The binder, a nanobody, covers a patch of a bacterial serine endoprotease built mostly from strands and the loops joining them, with a helix at one edge. Structures and outcomes alike are computed, so every effect on binding is an informed guess and none is a measurement.

Target sequence: MSDGQLKDGGKGIKIDEVVKGSPAAQAGLQKDDVIIGVNRDRVNSIAEMRKVLAAKPAIIALQIVRGNESIYLLMR

Starting nanobody: QVQLVESGGGLVQAGGSLRLSCAASGFTFRLYDMYWYRQAPGKEREWVAAINYFDGSAEYADSVKGRFTISRDNAKNTVYLQMNSLKPEDTAVYYCYVEHAGDYWGQGTQVTVSA

Folding the sequences together gives this model.
């Protein structure tokens, strides 16, 4: 993961690679996806995402931009 | 280029209503939370309301709860603030705000509530 950009110049978290068999792979994350949200919270950076995840939510829902589409993924 | 333009301010008597609009351009509006802030003379800018990009849920400052309603229309790239039961202490310049790749503010619209 790295801090990245959307096509509109906005910020997000770019997926640089997905490890086979990992929770990210099982959730359906792909290379070049841009994470823009965790649960209902907009995240602009890895630091912001870590802050949301520090609360240890029971369910992690990711909002992703893939190409021109918005995608909702559940982490197990 | 991110641009936010507020409108709908004016002079109104206490107990009255106004609806503010903020027209947004230069970014993919539906992907961002939108906010209203206000600044009264001699005071710091304060948060008023927010509307979530994902589910459209709204949050409000305690001072406006029950009187103000934030809403959005993603088809029109517009966020609204319906202000009811206005009080003189609501007198301020109202600003639309978005965090895109930085902090972006509109020019503001003046709301003046007379006793």
């Amino acid at each position: 993961m790295s801090d990245g950009q959307l096509k509109d110049g906005g910020k997000g978290i770019k997926i640089d690679e997905v490890v086979k068999g990992s929770p990210a792979a099982q959730a359906g994350l792909q290379k070049d996806d841009v994470i823009i949200g965790v649960n209902r919270d907009r995240v602009n950076s890895i630091a912001e995402m870590r802050k949301v995840l520090a609360a240890k939510p029971a369910i992690i829902a990711l909002q992703i931009v893939r190409g021109n589409e918005s995608i909702y993924l559940l982490m197990r | 280029q991110v641009q936010l333009v507020e409108s709908g301010g004016g002079l109104v008597q206490a107990g009255g209503s106004l609806r503010l609009s903020c027209a947004a351009s230069g970014f993919t509006f539906r992907l961002y939370d939108m906010y209203w802030y206000r600044q009264a003379p001699g005071k710091e800018r304060e948060w008023v309301a927010a509307i979530n990009y994902f589910d459209g849920s709204a949050e409000y400052a305690d001072s406006v709860k029950g009187r103000f309603t934030i809403s959005r229309d993603n088809a029109k790239n517009t966020v609204y603030l319906q202000m009811n039961s206005l009080k003189p202490e609501d007198t301020a310049v109202y600003y639309c705000y978005v965090e895109h790749a930085g902090d972006y503010w509109g020019q503001g619209t003046q709301v003046t509530v007379s006793a």

Numbering runs sequentially along each chain, without an antibody scheme. Each trial makes one substitution in the template, the best design up to that point.

## Trial 1: Position 54

F54W is predicted to bind better than the starting design. In the binder's CDR2, Phe54 lies against the target's Arg40, Gln63 and Tyr72. Tryptophan keeps these contacts and also reaches Gly37, Val38, Ala61 and Leu62, so the larger ring probably helps by covering more of the strands. Trp54 enters the template.

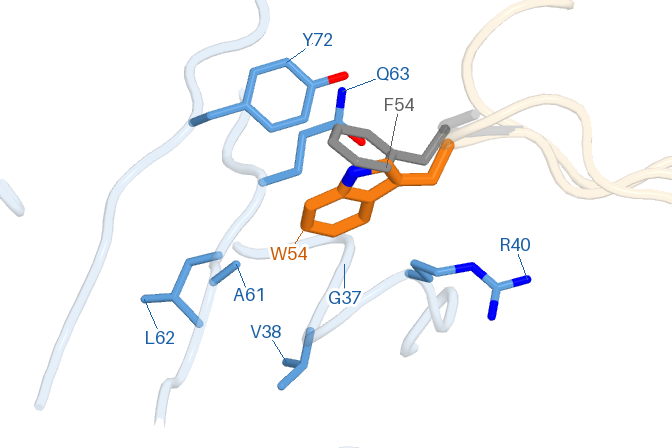
F54W among target residues including Val38, Arg40, Gln63 and Tyr72, with the old side chain gray, the new one orange and the target's residues blue. Dashes in these pictures mark polar contacts in a single prediction; the text counts only contacts that most of the models share.

## Trial 2: Position 53

Y53L produces much weaker predicted binding. Tyr53, also in CDR2, rests on the target's Arg42 and Gln63 and hydrogen-bonds to the latter. Leucine offers neither a flat ring nor a hydroxyl, which may be why the variant finds no reliable placement.

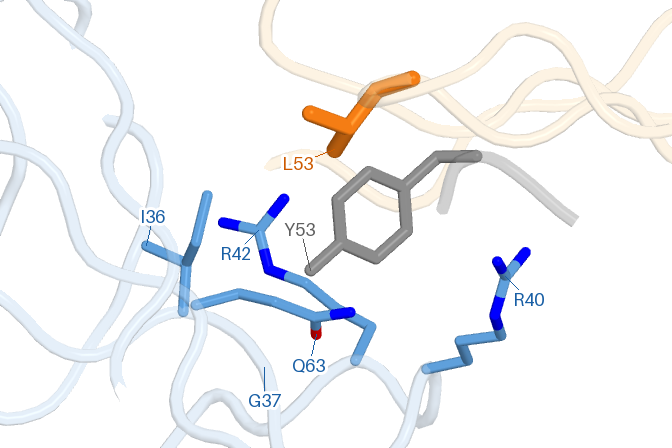
Y53L beside the target's Ile36, Arg42 and Gln63.

## Trial 3: Position 28

The T28A variant is dropped, as it is expected to bind worse. Thr28 in CDR1 hydrogen-bonds to the target's Asp8 through both backbone and side chain. Alanine keeps only the backbone bond, so the missing hydroxyl is the likely cost.

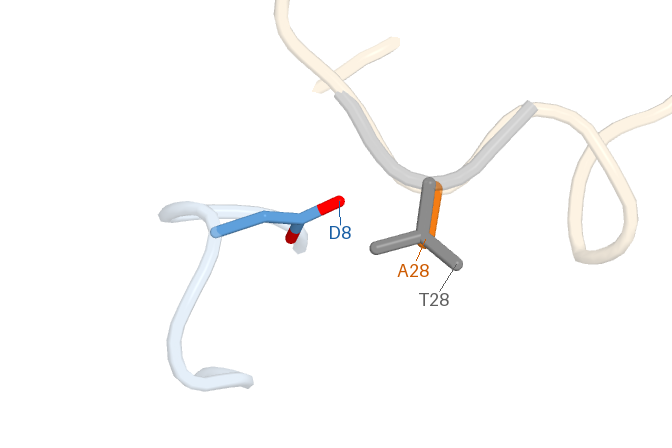
T28A next to the target's Asp8.

## Trial 4: Position 101

For A101S, predicted binding is stronger, and Ser101 is carried forward. In CDR3, Ala101 leans on the target's Lys11, whereas serine only grazes Gly9, Gly10 and Lys11. Elsewhere, the binder's Tyr32 picks up the target's Gly10, and its Tyr53 picks up Ile36. The gain may therefore come from a small resettling of the loops.

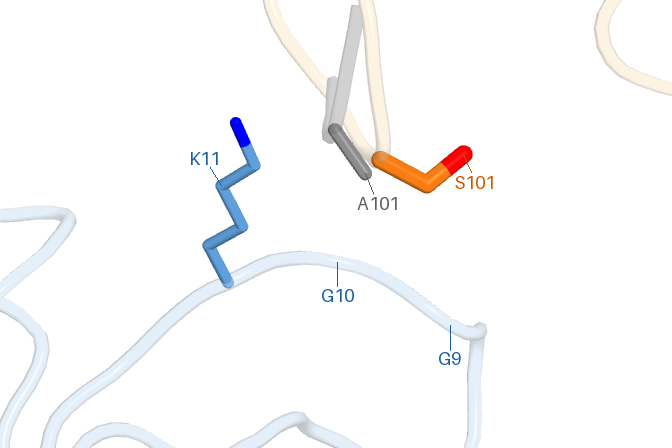
A101S with the target's Gly9, Gly10 and Lys11.

## Trial 5: Position 32

Y32R is predicted to bind far worse than the template, and has no dependable docked position. Tyr32 in CDR1 hydrogen-bonds to the target's Asp8 and fits against Asp8, Gly10 and Arg42. Arginine could in principle pair with the aspartate, but it gives up the ring and would bring positive charge close to Arg42.

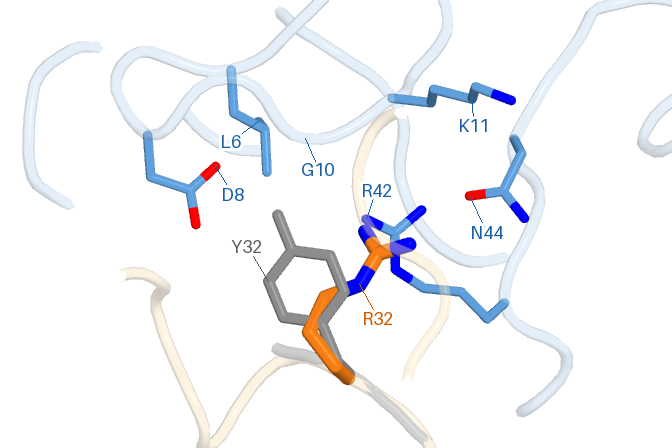
Y32R laid onto the template's pose, near the target's Asp8, Gly10 and Arg42.

## Trial 6: Position 31

The predicted affinity of L31M comes out far behind the template's. Leu31 in CDR1 sits on the target's Ile36, with its backbone hydrogen-bonded to Arg42. Methionine preserves both contacts and extends to Val65, but the binder's Tyr32 loses Gly10 and its Tyr53 loses Ile36. The longer chain seems to unsettle the neighboring rings.

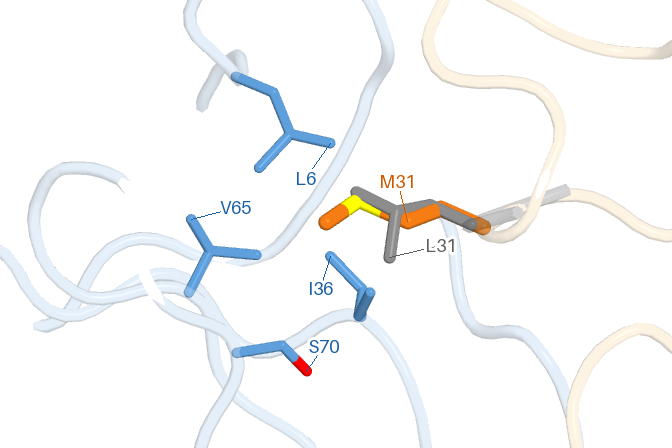
L31M near the target's Ile36 and Val65.

## Trial 7: Position 27

Relative to the template, F27K is expected to bind far worse, with no convincing complex. Phe27 only brushes the target's Asp8, so its contacts do not explain the result. This phenylalanine often tucks into the nanobody to support CDR1, and lysine may disturb the loop's shape.

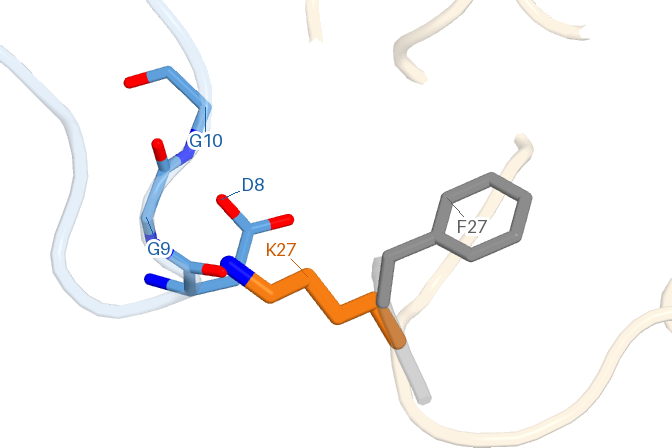
F27K laid onto the template's pose, beside the target's Asp8, Gly9 and Gly10.

## Trial 8: Position 32

Y32H gives much weaker modelled binding and no trustworthy pose. Histidine is aromatic and can hydrogen-bond, but it is shorter than tyrosine. Presumably it cannot both reach the target's Asp8 and fill the space by Gly10 and Arg42.

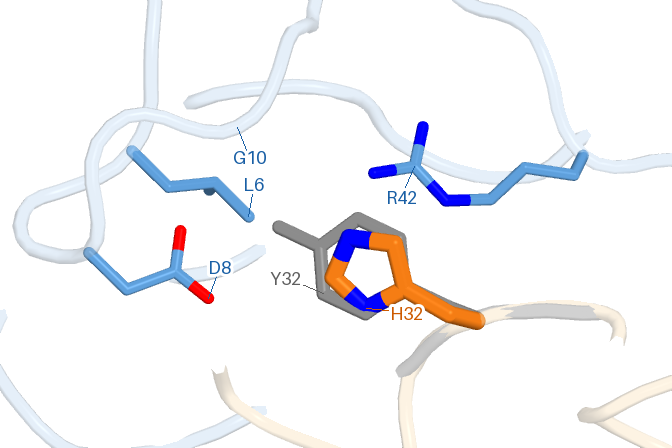
Y32H laid onto the template's pose, near the target's Asp8, Gly10 and Arg42.

## Trial 9: Position 52

The N52D variant is set aside, with far poorer predicted binding and no secure placement. Asn52 in CDR2 hydrogen-bonds to the backbone of the target's Arg40. If its amide donates to the carbonyl there, aspartate cannot take over, however attractive an acid near an arginine may look.

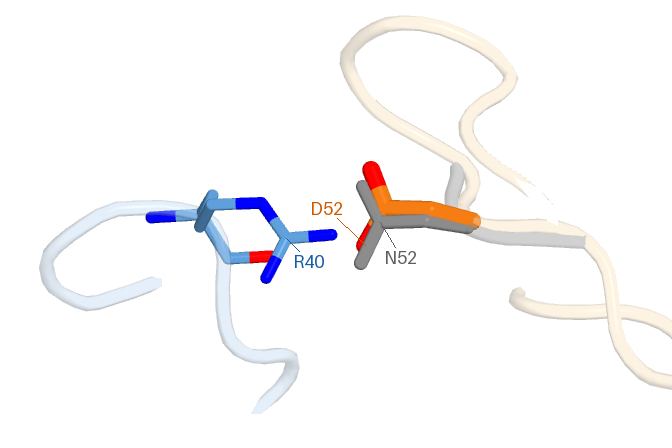
N52D laid onto the template's pose, beside the target's Arg40.

## Trial 10: Position 54

For W54Y, computed binding is far lower, and the variant does not dock convincingly. Trp54 spreads over the target from Gly37 to Arg40 and from Ala61 to Gln63, and touches Tyr72. Tyrosine would cover less, but phenylalanine held a pose in the starting design, so size is unlikely to be the whole story. The hydroxyl may be poorly accommodated.

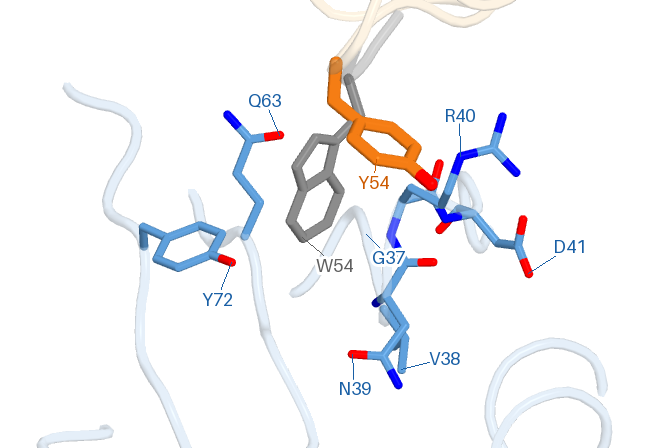
W54Y laid onto the template's pose, among the target's Val38, Arg40, Gln63 and Tyr72.

## Trial 11: Position 101

S101L is predicted to bind worse than the template. Where serine makes only glancing contact, leucine presses on the target's Asp8, Gly9 and Gly10. The binder's Phe27, Asp55 and His100 gain contacts too, but its Thr28 loses a hydrogen bond to Asp8, Tyr53 leaves Ile36 and Trp54 leaves Asn39. The extra bulk appears to shift the binder into a poorer fit.

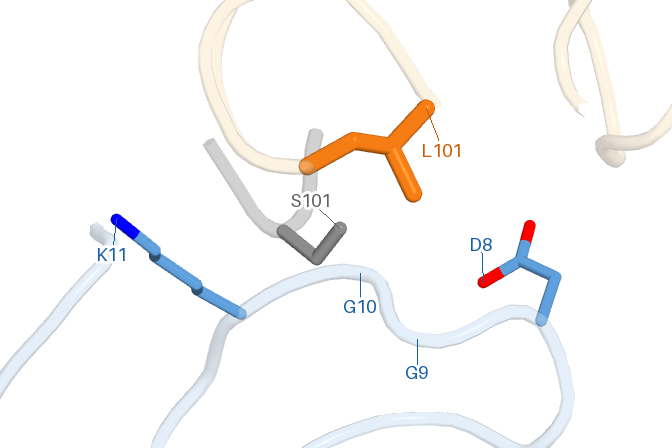
S101L with the target's Asp8, Gly9, Gly10 and Lys11.

## Trial 12: Position 31

In predicted affinity, L31V falls well behind the template. Valine still touches the target's Ile36 and keeps the backbone bond to Arg42. As with methionine, though, the binder's Tyr32 and Tyr53 lose Gly10 and Ile36 respectively, and here its Glu99 also loses a hydrogen bond to Asn44. With both a longer and a shorter chain failing, leucine's particular shape seems to matter.

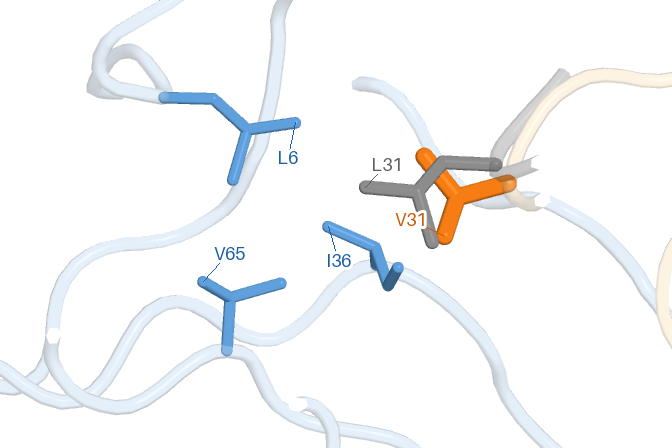
L31V near the target's Leu6, Ile36 and Val65.

## Trial 13: Position 99

Compared with the template, E99K is expected to bind better. Glu99 in CDR3 forms a salt bridge with the target's Lys11 and a hydrogen bond with Asn44, but lies close to Glu48 on the helix. Lysine gives up both bonds and turns that repulsion into a salt bridge with Glu48. The exchange evidently pays, even though the binder's Trp54 slips off Asn39, and Lys99 is kept.

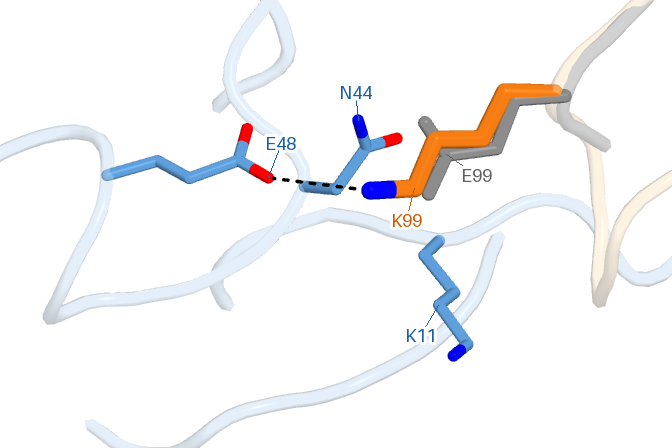
E99K with the target's Lys11, Asn44 and Glu48.

## Trial 14: Position 32

Y32V yields far weaker predicted binding, with no credible pose. Valine has no hydroxyl for the target's Asp8 and little surface to lay against Gly10 and Arg42. Together with arginine and histidine, it suggests that this site needs tyrosine's combination of ring, reach and polar tip.

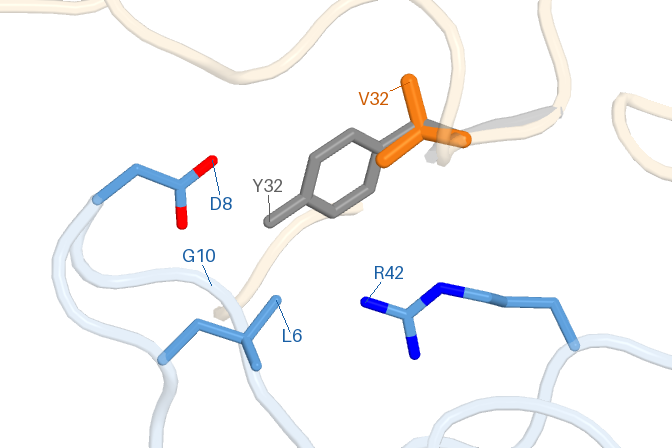
Y32V laid onto the template's pose, near the target's Asp8, Gly10 and Arg42.

## Trial 15: Position 53

The Y53E variant is discarded, as it is expected to bind much worse and has no well-defined placement. Tyr53 now lies across the target's Ile36, Arg42 and Gln63, still hydrogen-bonded to Gln63. Glutamate might have paired with Arg42, but like leucine it lacks the broad ring that this surface seems to require.

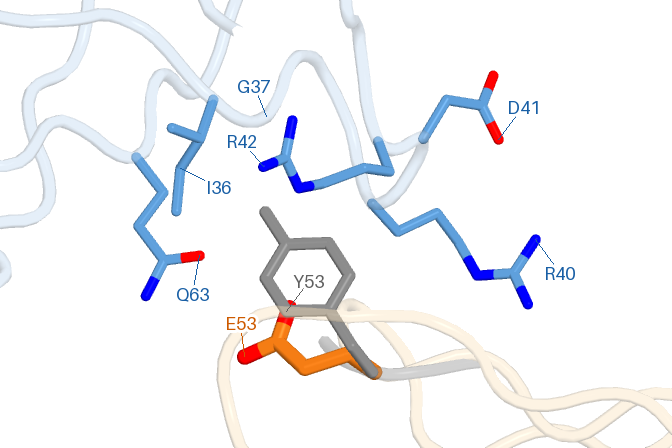
Y53E laid onto the template's pose, beside the target's Ile36, Arg42 and Gln63.

## Trial 16: Position 57

For S57R, predicted binding is higher, and Arg57 joins the template. Ser57 in CDR2 hydrogen-bonds to the target's Arg40. Arginine bonds to that residue's backbone and reaches Asp41 to form a salt bridge, the probable source of the gain. The binder's His100 also acquires a backbone-to-backbone hydrogen bond with the target's Lys11.

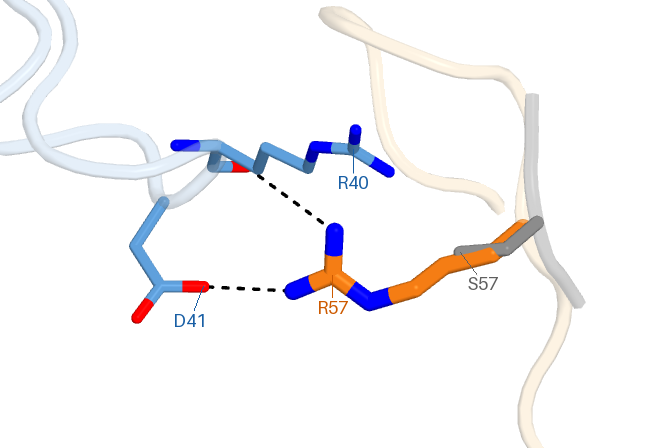
S57R with the target's Arg40 and Asp41.

## What the target wants

The best design combines F54W, A101S, E99K and S57R, and is predicted to bind far better than the start, with a well-defined interface.

Final nanobody: QVQLVESGGGLVQAGGSLRLSCAASGFTFRLYDMYWYRQAPGKEREWVAAINYWDGRAEYADSVKGRFTISRDNAKNTVYLQMNSLKPEDTAVYYCYVKHSGDYWGQGTQVTVSA

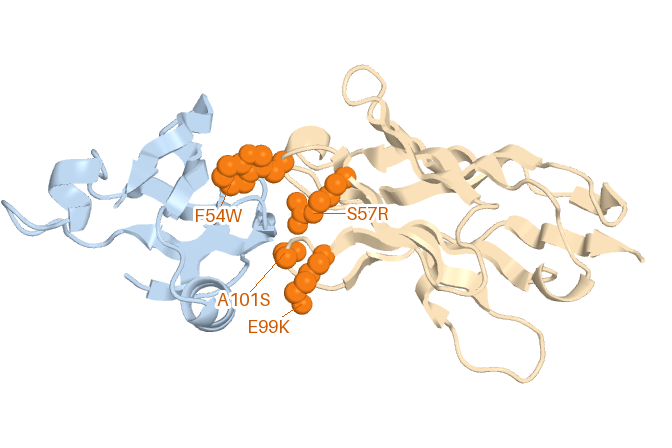
The whole final complex, with the target pale blue, the binder pale orange and the side chains that differ from the start as orange spheres.

The predictions favor an aromatic center on the binder: Trp54 across the strands, Tyr53 over the target's Ile36, Arg42 and Gln63, and Tyr32 between Asp8 and Arg42. Leucine suits position 31, and phenylalanine is worth keeping at 27.

Around this center they favor hydrogen-bonding groups, with Asn52 for the backbone of the target's Arg40 and Thr28 near Asp8, although only the threonine's backbone bond persists in the final model. The binder's His100 against Asp8 through Lys11, Asp55 against Arg40 and Arg30 against Ser70 also contribute contacts, but were never varied.

Positive side chains are favored at 57, opposite the target's Asp41, and at 99. In the final model Lys99 rests on Asn44 without the Glu48 salt bridge, so removing the repulsion may matter more than the pairing. Position 101 does best small and polar.

The predictions argue against replacing either central tyrosine, reshaping Leu31, adding bulk at 101, or placing tyrosine at 54, an acid at 52 or lysine at 27.